Engineer: The target is tellurite resistance protein TerB from Commensalibacter: MGFFDDFKNRLSGLTEEFKKFKNKDILNSVMAACAYIAAADGHIDPEEKRKMIGLVKNSPLISVYGADNAIKVFTEHADRFDFDFEIGKTEALRIISKHRGNSEIARLIIRAAIMIGNSDGNFDNNEKTAVRTIINELGENPSDFDL

The starting minibinder is: QDLIFLIVMAIILAVNMAQDEGSPSFSKEDAKEVAKVIVEVIDENKEDPKEVKAAIEDLKKNIEKSGGYSEDAKKFLKQLVKELKKELDKLEKQ

The two are predicted to dock like this:
């Protein structure tokens, strides 16, 4: 099967998931991942929260949904991390794990979170570890993403 | 707005395939055919080609700056965006 035929098959699957869950479920997962990355060192301080809000606001993937809506969803997740890191982590991973076993959606979520969170090139080891945890929770292979 | 997200996700899917060693090799003709299919979705849903072109260009810039994409994937993206713009220009002139 050639590249284009494979793309058509995968696009059909992506379209079906999009119809089934709408883009809000995917947006929720990407924002949960961003919040977890922002809290990578075990807490989320106001500067890291504000930095991630800026990255989300300026991302073309997210900004087309309405930056205000994406920031609202991110803030809900970030506030859970701020209240209690383990509660925030558990809820974020619960939301993200809904896509476990759907590799096309899972990989898109992972790529989106990396693209947003590392858009300024400043991923540190804690943030890379957070991304690896997200990748593992989705049932994907961290080596596929060059962390 | 929901359709632009689907279009952006379709582009990311194609770029992930171009990078994935488990996927078939790609050609410039593949980028052309992928672009045609994506633009058919845009046309069927009557999206504004100018809004779509802006979103595509912003996505291209973000992927090019991002770590974690191979040179092959970035090469495919450049060709795909070129073909997408050609097809969108045709829609704009209709």

Analyst: All the structures and binding effects here are computed predictions, not measurements.

Engineer: What happens with Leu6 to Phe and Asn16 to Asp, in the binder's first helix?

Analyst: The modelled interaction gets stronger, and this becomes the baseline. The starting design has no reliable placement, but now Phe6 rests against target Leu11, Leu14, Thr15 and Phe18, while Asp16 forms salt bridges with target Arg107 and Arg111. Either substitution could be responsible.

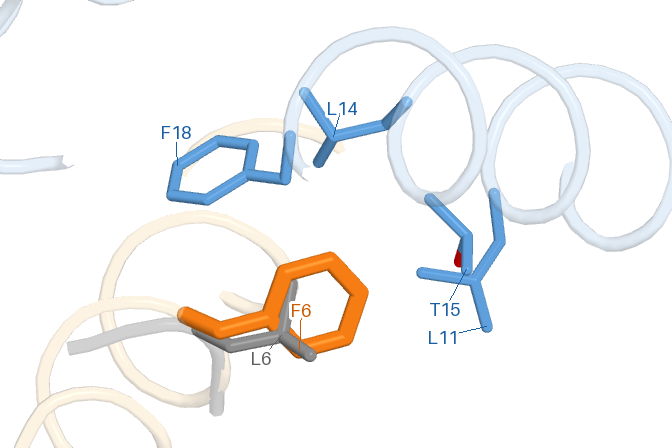
Leu6 to Phe, with the old side chain gray, the new one orange, and target Leu11, Leu14, Thr15 and Phe18 blue. Throughout, dashed lines are the polar contacts of just the one model drawn; some don't hold up in repeat predictions, and the text doesn't count them.

Engineer: And Phe26 to Leu in a loop, with Val37 to Ala in helix 2?

Analyst: That is predicted to impair binding, so the baseline stays. The originals cover target Phe3 and Phe4, respectively. Smaller side chains probably cover less, and the pose becomes uncertain.

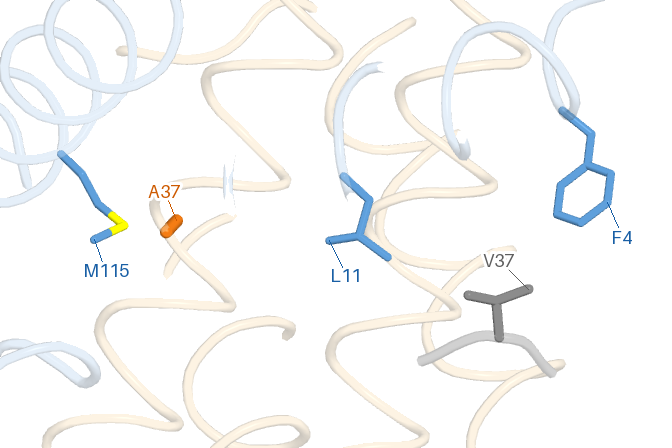
Val37 to Ala, overlaid on the earlier pose, with target Phe4, Leu11 and Met115.

Engineer: What about Phe5 to Tyr and Asp16 to Glu?

Analyst: The pair is computed to be unfavorable and is dropped. No clear pose emerges. Phe5 sits among target Phe18, Ile26, Leu61 and Tyr65, where a hydroxyl may be costly to bury; the longer acid may also fit less well.

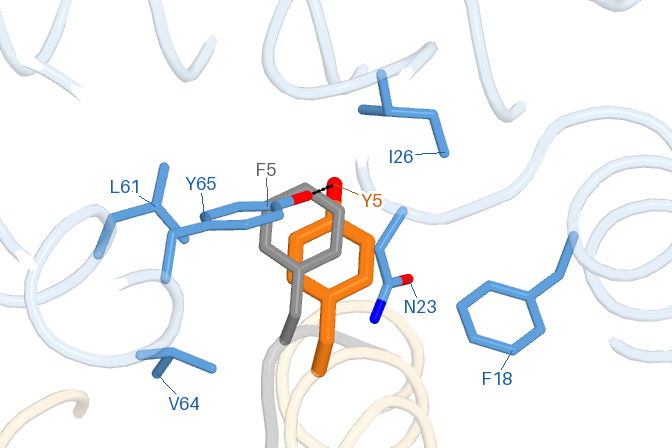
Phe5 to Tyr among target Phe18, Ile26, Leu61 and Tyr65.

Engineer: How about Met17 to Asp, Val34 to Met and Phe76 to Val, in helices 1, 2 and 4?

Analyst: The modelled interaction gets much weaker, so none is kept. The originals together contact target Phe3 and Phe7. Adding charge and reshaping that hydrophobic surface may explain why the variant cannot be placed reliably.

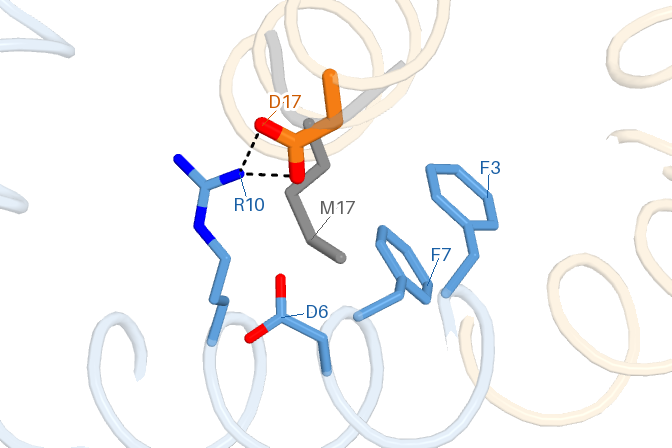
Met17 to Asp with target Phe3, Asp6, Phe7 and Arg10.

Engineer: What does Asp20 to Arg do in helix 1?

Analyst: It is predicted to improve binding greatly and carries forward. Asp20 only grazes target Arg10 and Arg107. Arg20 lies near those like charges but reaches target Glu104 for a salt bridge, which may outweigh the repulsion. Binder Ser66 also gains contacts with target Met115 and Asn118.

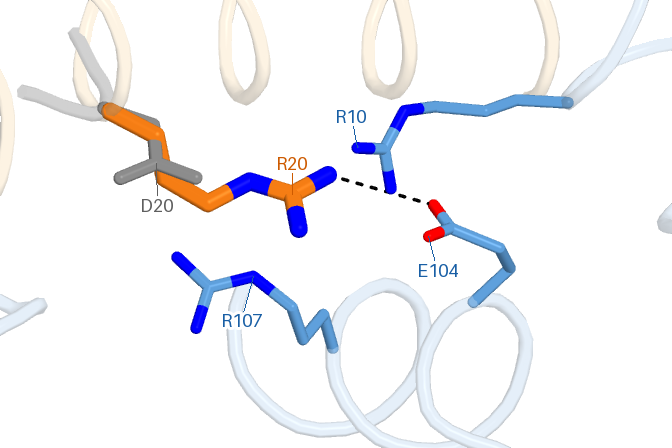
Asp20 to Arg with target Arg10, Glu104 and Arg107.

Engineer: And Glu21 to Tyr, with Asn62 to Lys in helix 3?

Analyst: This step is far inferior by the score and is discarded. Glu21 lies near target Asp6, a like charge, and Asn62 against target Pro60 and Met115. Lysine may suit that nonpolar patch poorly, but there is no dependable pose to judge from.

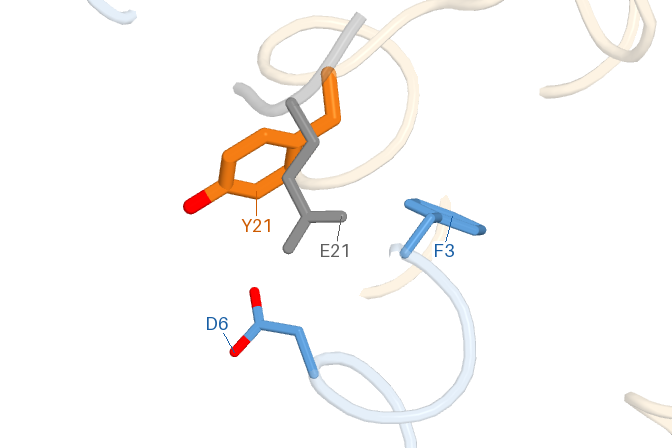
Glu21 to Tyr near target Phe3 and Asp6.

Engineer: What follows from Ile12 to Leu and Gln19 to Leu?

Analyst: They are predicted to destabilize the complex, so the baseline holds. Ile12 nestles against target Leu108, Arg111 and Met115, whereas Leu12 merely brushes Leu108. Position 19 stays peripheral, and binder Ser66 loses its contacts. Reduced packing is a plausible cause.

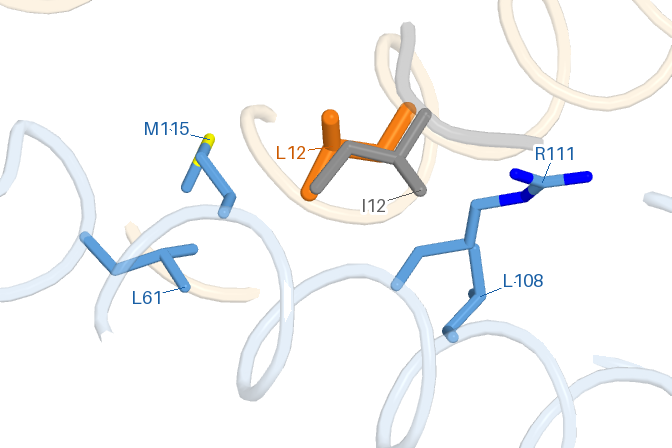
Ile12 to Leu with target Leu108, Arg111 and Met115.

Engineer: What about Val8 to Leu and Met9 to Phe?

Analyst: Together they are computed to be favorable, and both stay. Position 8 still meets target Leu61. Phe9 keeps methionine's contacts with target Phe18 and Leu108 and adds Ile26, Leu61 and Ala112, suggesting that the ring fills a hydrophobic pocket more completely.

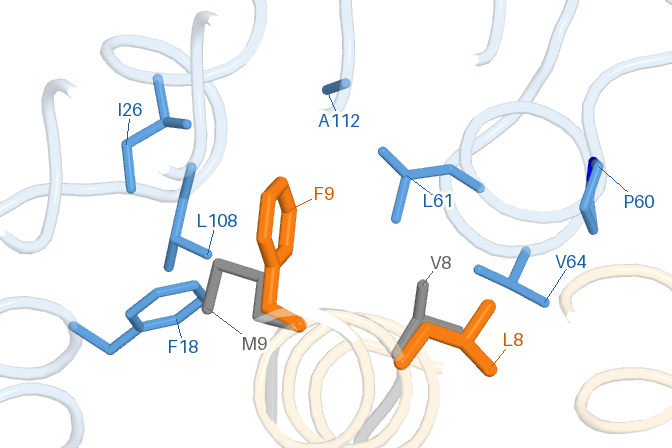
Met9 to Phe and Val8 to Leu with target Phe18, Ile26, Leu61 and Leu108.

Engineer: And Gln1 to Ser at the binder's tip, with Asn62 to Gln?

Analyst: The pair is predicted to stabilize the complex and joins the baseline. A glancing contact with target Val64 becomes a hydrogen bond between backbones. The longer Gln62 retains target Pro60 and Met115 and also reaches Ser119.

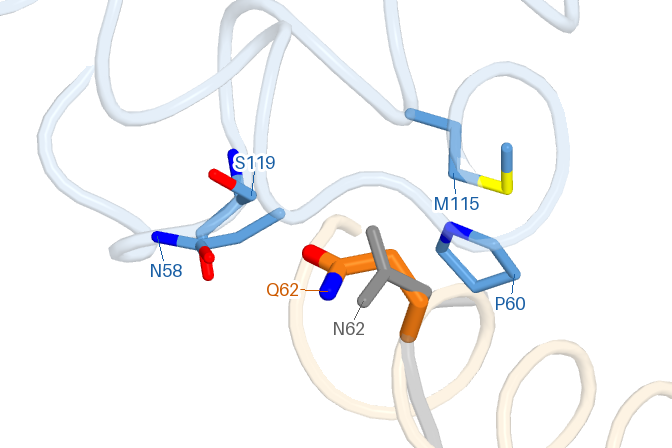
Asn62 to Gln with target Pro60, Met115 and Ser119.

Engineer: How do Leu8 to Ile, Leu13 to Phe and Ser66 to Asp fare?

Analyst: They are predicted to impair binding severely and are dropped. Ile8 keeps the same partners, and Phe13 adds target Leu14 and Glu104. In its loop, however, Asp66 loses serine's hydrogen bond to the target Asn118 backbone. That loss, or crowding by Phe13, could be responsible.

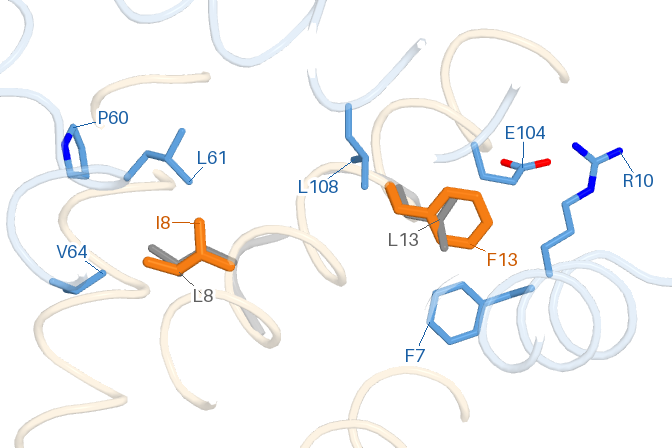
Leu13 to Phe and Leu8 to Ile with target Phe7, Arg10, Leu61 and Val64.

Engineer: What about Phe26 to Tyr?

Analyst: The modelled interaction is essentially unchanged, and Phe26 stays. Both rings lie against target Phe3, so the hydroxyl seems to add little.

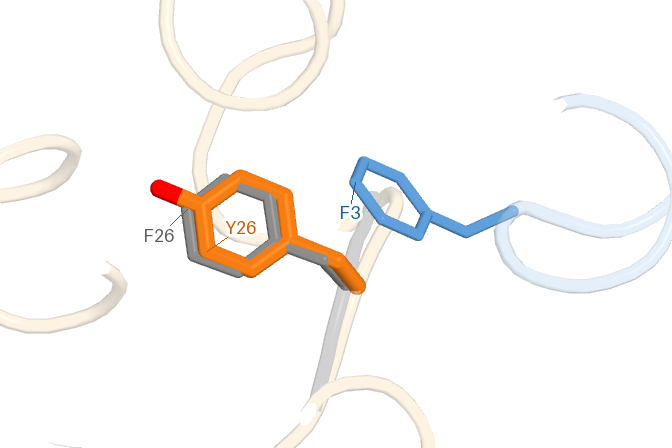
Phe26 to Tyr beside target Phe3.

Engineer: And Asp16 to Glu with Gln19 to Asn?

Analyst: This step is computed to be strongly unfavorable and is set aside. Glu16 still pairs with target Arg107 and Arg111, and position 19 remains marginal. Contacts shift elsewhere but do not explain so large a drop.

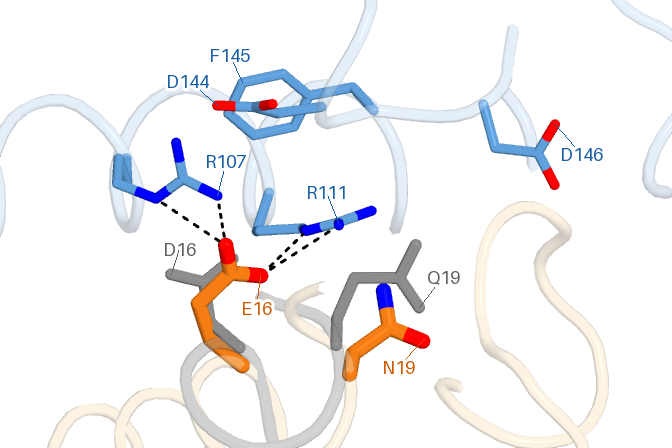
Asp16 to Glu and Gln19 to Asn with target Arg107, Arg111, Asp144 and Asp146.

Engineer: What comes of Phe6 to Tyr and Ala18 to Ser?

Analyst: The modelled interaction gets weaker, so neither stays. Tyr6 hydrogen-bonds to target Thr15 but gives up Leu11 and Leu14, while Ser18 still meets target Phe3. The polar bond may not repay the lost hydrophobic packing.

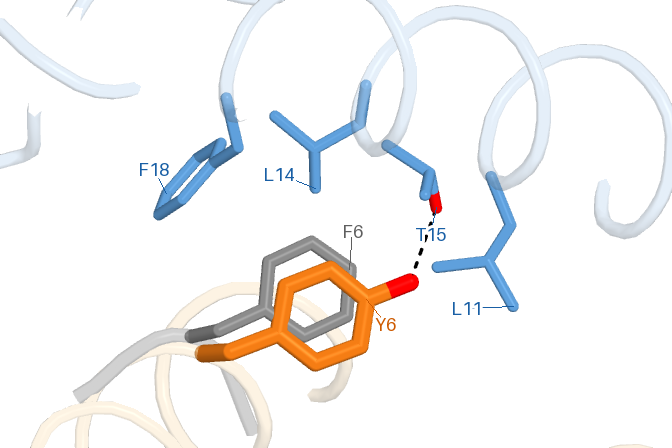
Phe6 to Tyr with target Leu11, Leu14, Thr15 and Phe18.

Engineer: How about Phe26 to Glu, with Asp30 to Leu in helix 2?

Analyst: They are predicted to destabilize the complex substantially and are discarded. Both originals touch target Phe3, and the variant has no convincing pose. Trading a ring for a charge there is a likely cost.

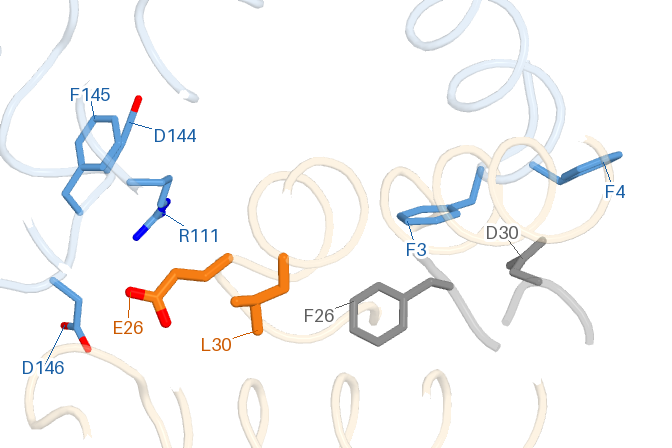
Asp30 to Leu and Phe26 to Glu, overlaid on the earlier pose, with target Phe3 and Phe4.

Engineer: And Leu8 to Lys, with Leu59 to Glu and Ile63 to Leu in helix 3?

Analyst: By the score this is far inferior, and the baseline stands. Lys8 hydrogen-bonds to the target Pro60 backbone but loses Val64. Glu59 and Leu63 sit against target Met115. Placing charges on these nonpolar surfaces probably costs more than the new contacts return.

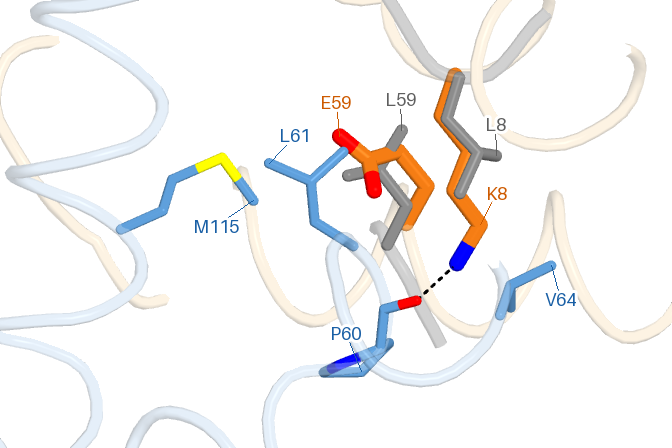
Leu8 to Lys and Leu59 to Glu with target Pro60, Leu61, Val64 and Met115.

Engineer: What about Met17 to Ser and Asp30 to Glu?

Analyst: The pair is computed to be unfavorable and is dropped. Met17 spans target Phe3, Asp6, Phe7 and Arg10. Serine keeps Phe3 and hydrogen-bonds to Arg10 but loses the others, possibly leaving a gap. Position 30 still touches target Phe3.

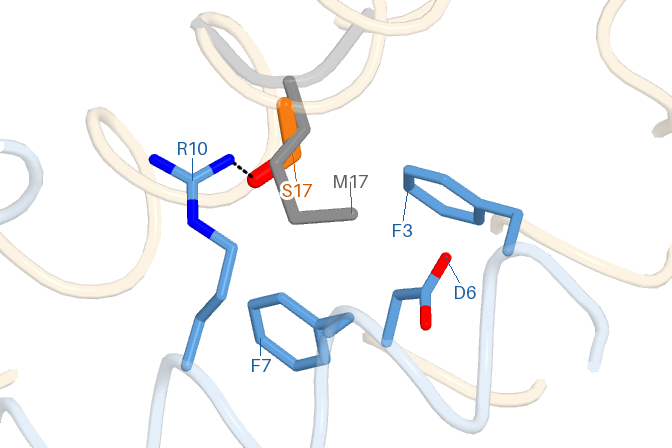
Met17 to Ser with target Phe3, Asp6, Phe7 and Arg10.

Engineer: What happens with Asp2 to Asn, Ile12 to Leu and Glu33 to Asn?

Analyst: They are predicted to improve binding, and all carry forward. Asn2 keeps a hydrogen bond to target Asn23 and adds a backbone one, and Asn33 stays against target Phe4. Leu12 only skims target Leu108 and Met115, packing less than isoleucine. The added bond or removal of charges may drive the gain.

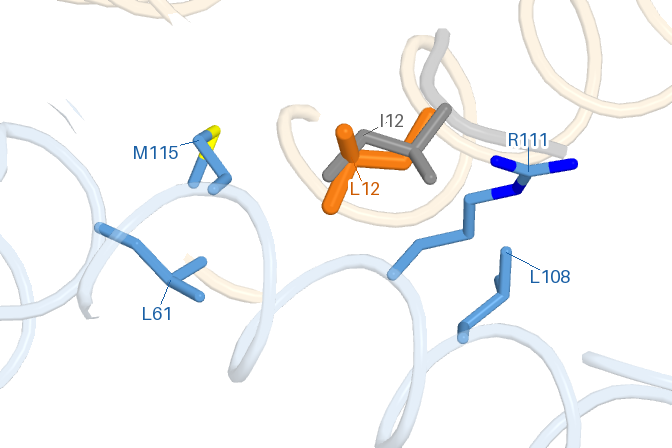
Ile12 to Leu with target Leu61, Leu108, Arg111 and Met115.

Engineer: And Phe26 to Trp with Asp30 to Tyr?

Analyst: The modelled interaction gets much weaker, so neither is kept. Tyr30 still meets target Phe3, but Trp26 makes no lasting target contact. The two bulky rings may compete for space.

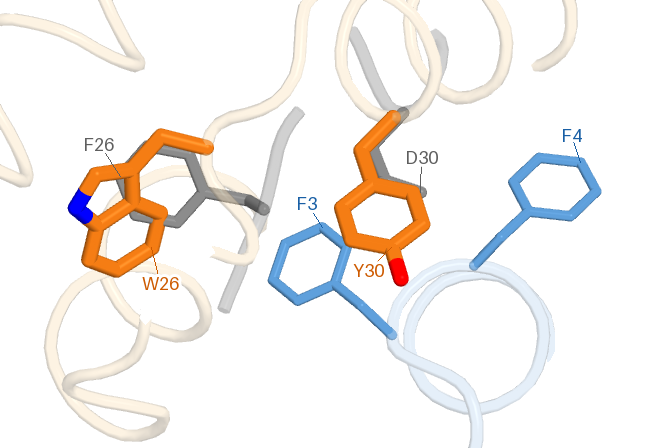
Asp30 to Tyr and Phe26 to Trp with target Phe3 and Phe4.

Engineer: Which design comes out best overall?

Analyst: The baseline that gains Asn2, Leu12 and Asn33, which also carries Ser1, Phe6, Leu8, Phe9, Asp16, Arg20 and Gln62. It is far superior to the start by the score, with a confidently predicted interface. Its sequence is: SNLIFFILFAILLAVDMAQREGSPSFSKEDAKNVAKVIVEVIDENKEDPKEVKAAIEDLKKQIEKSGGYSEDAKKFLKQLVKELKKELDKLEKQ

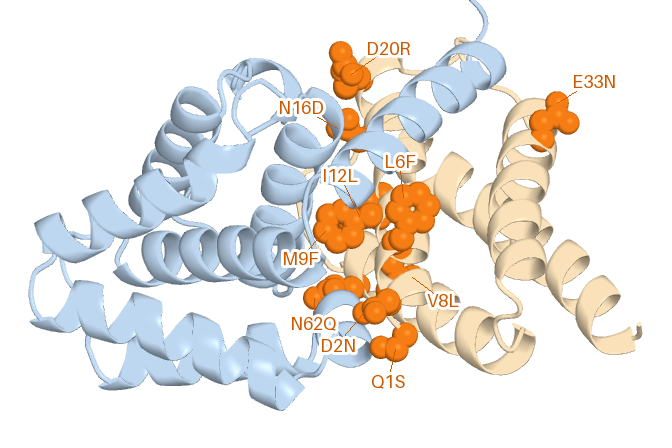
The final complex, with the target pale blue, the binder pale orange and side chains differing from the start as orange spheres.

Engineer: What does this target want from a binder?

Analyst: The predictions favor a hydrophobic face on helix 1, with Phe5, Phe6 and Phe9 around target Phe18, Leu8 on target Leu61 and Val64, and Leu13 by target Phe7. They also favor a long nonpolar Met17 and a Phe or Tyr at position 26 against target Phe3, with Val34 and Val37 covering target Phe7 and Phe4. Uncharged Leu59 and Gln62 suit target Pro60 and Met115.

Among polar residues, they favor Asp16 facing target Arg107 and Arg111, and Asn2 bonding to target Asn23. Arg20 is the only substitution with an isolated gain, although its salt bridge to target Glu104 is absent from the final model.

They disfavor shrinking the hydrophobic contacts or putting charges into them, along with Tyr at binder position 5 or 6, Glu at 16 and Trp at 26. Those warnings come from combined substitutions, so each remains tentative.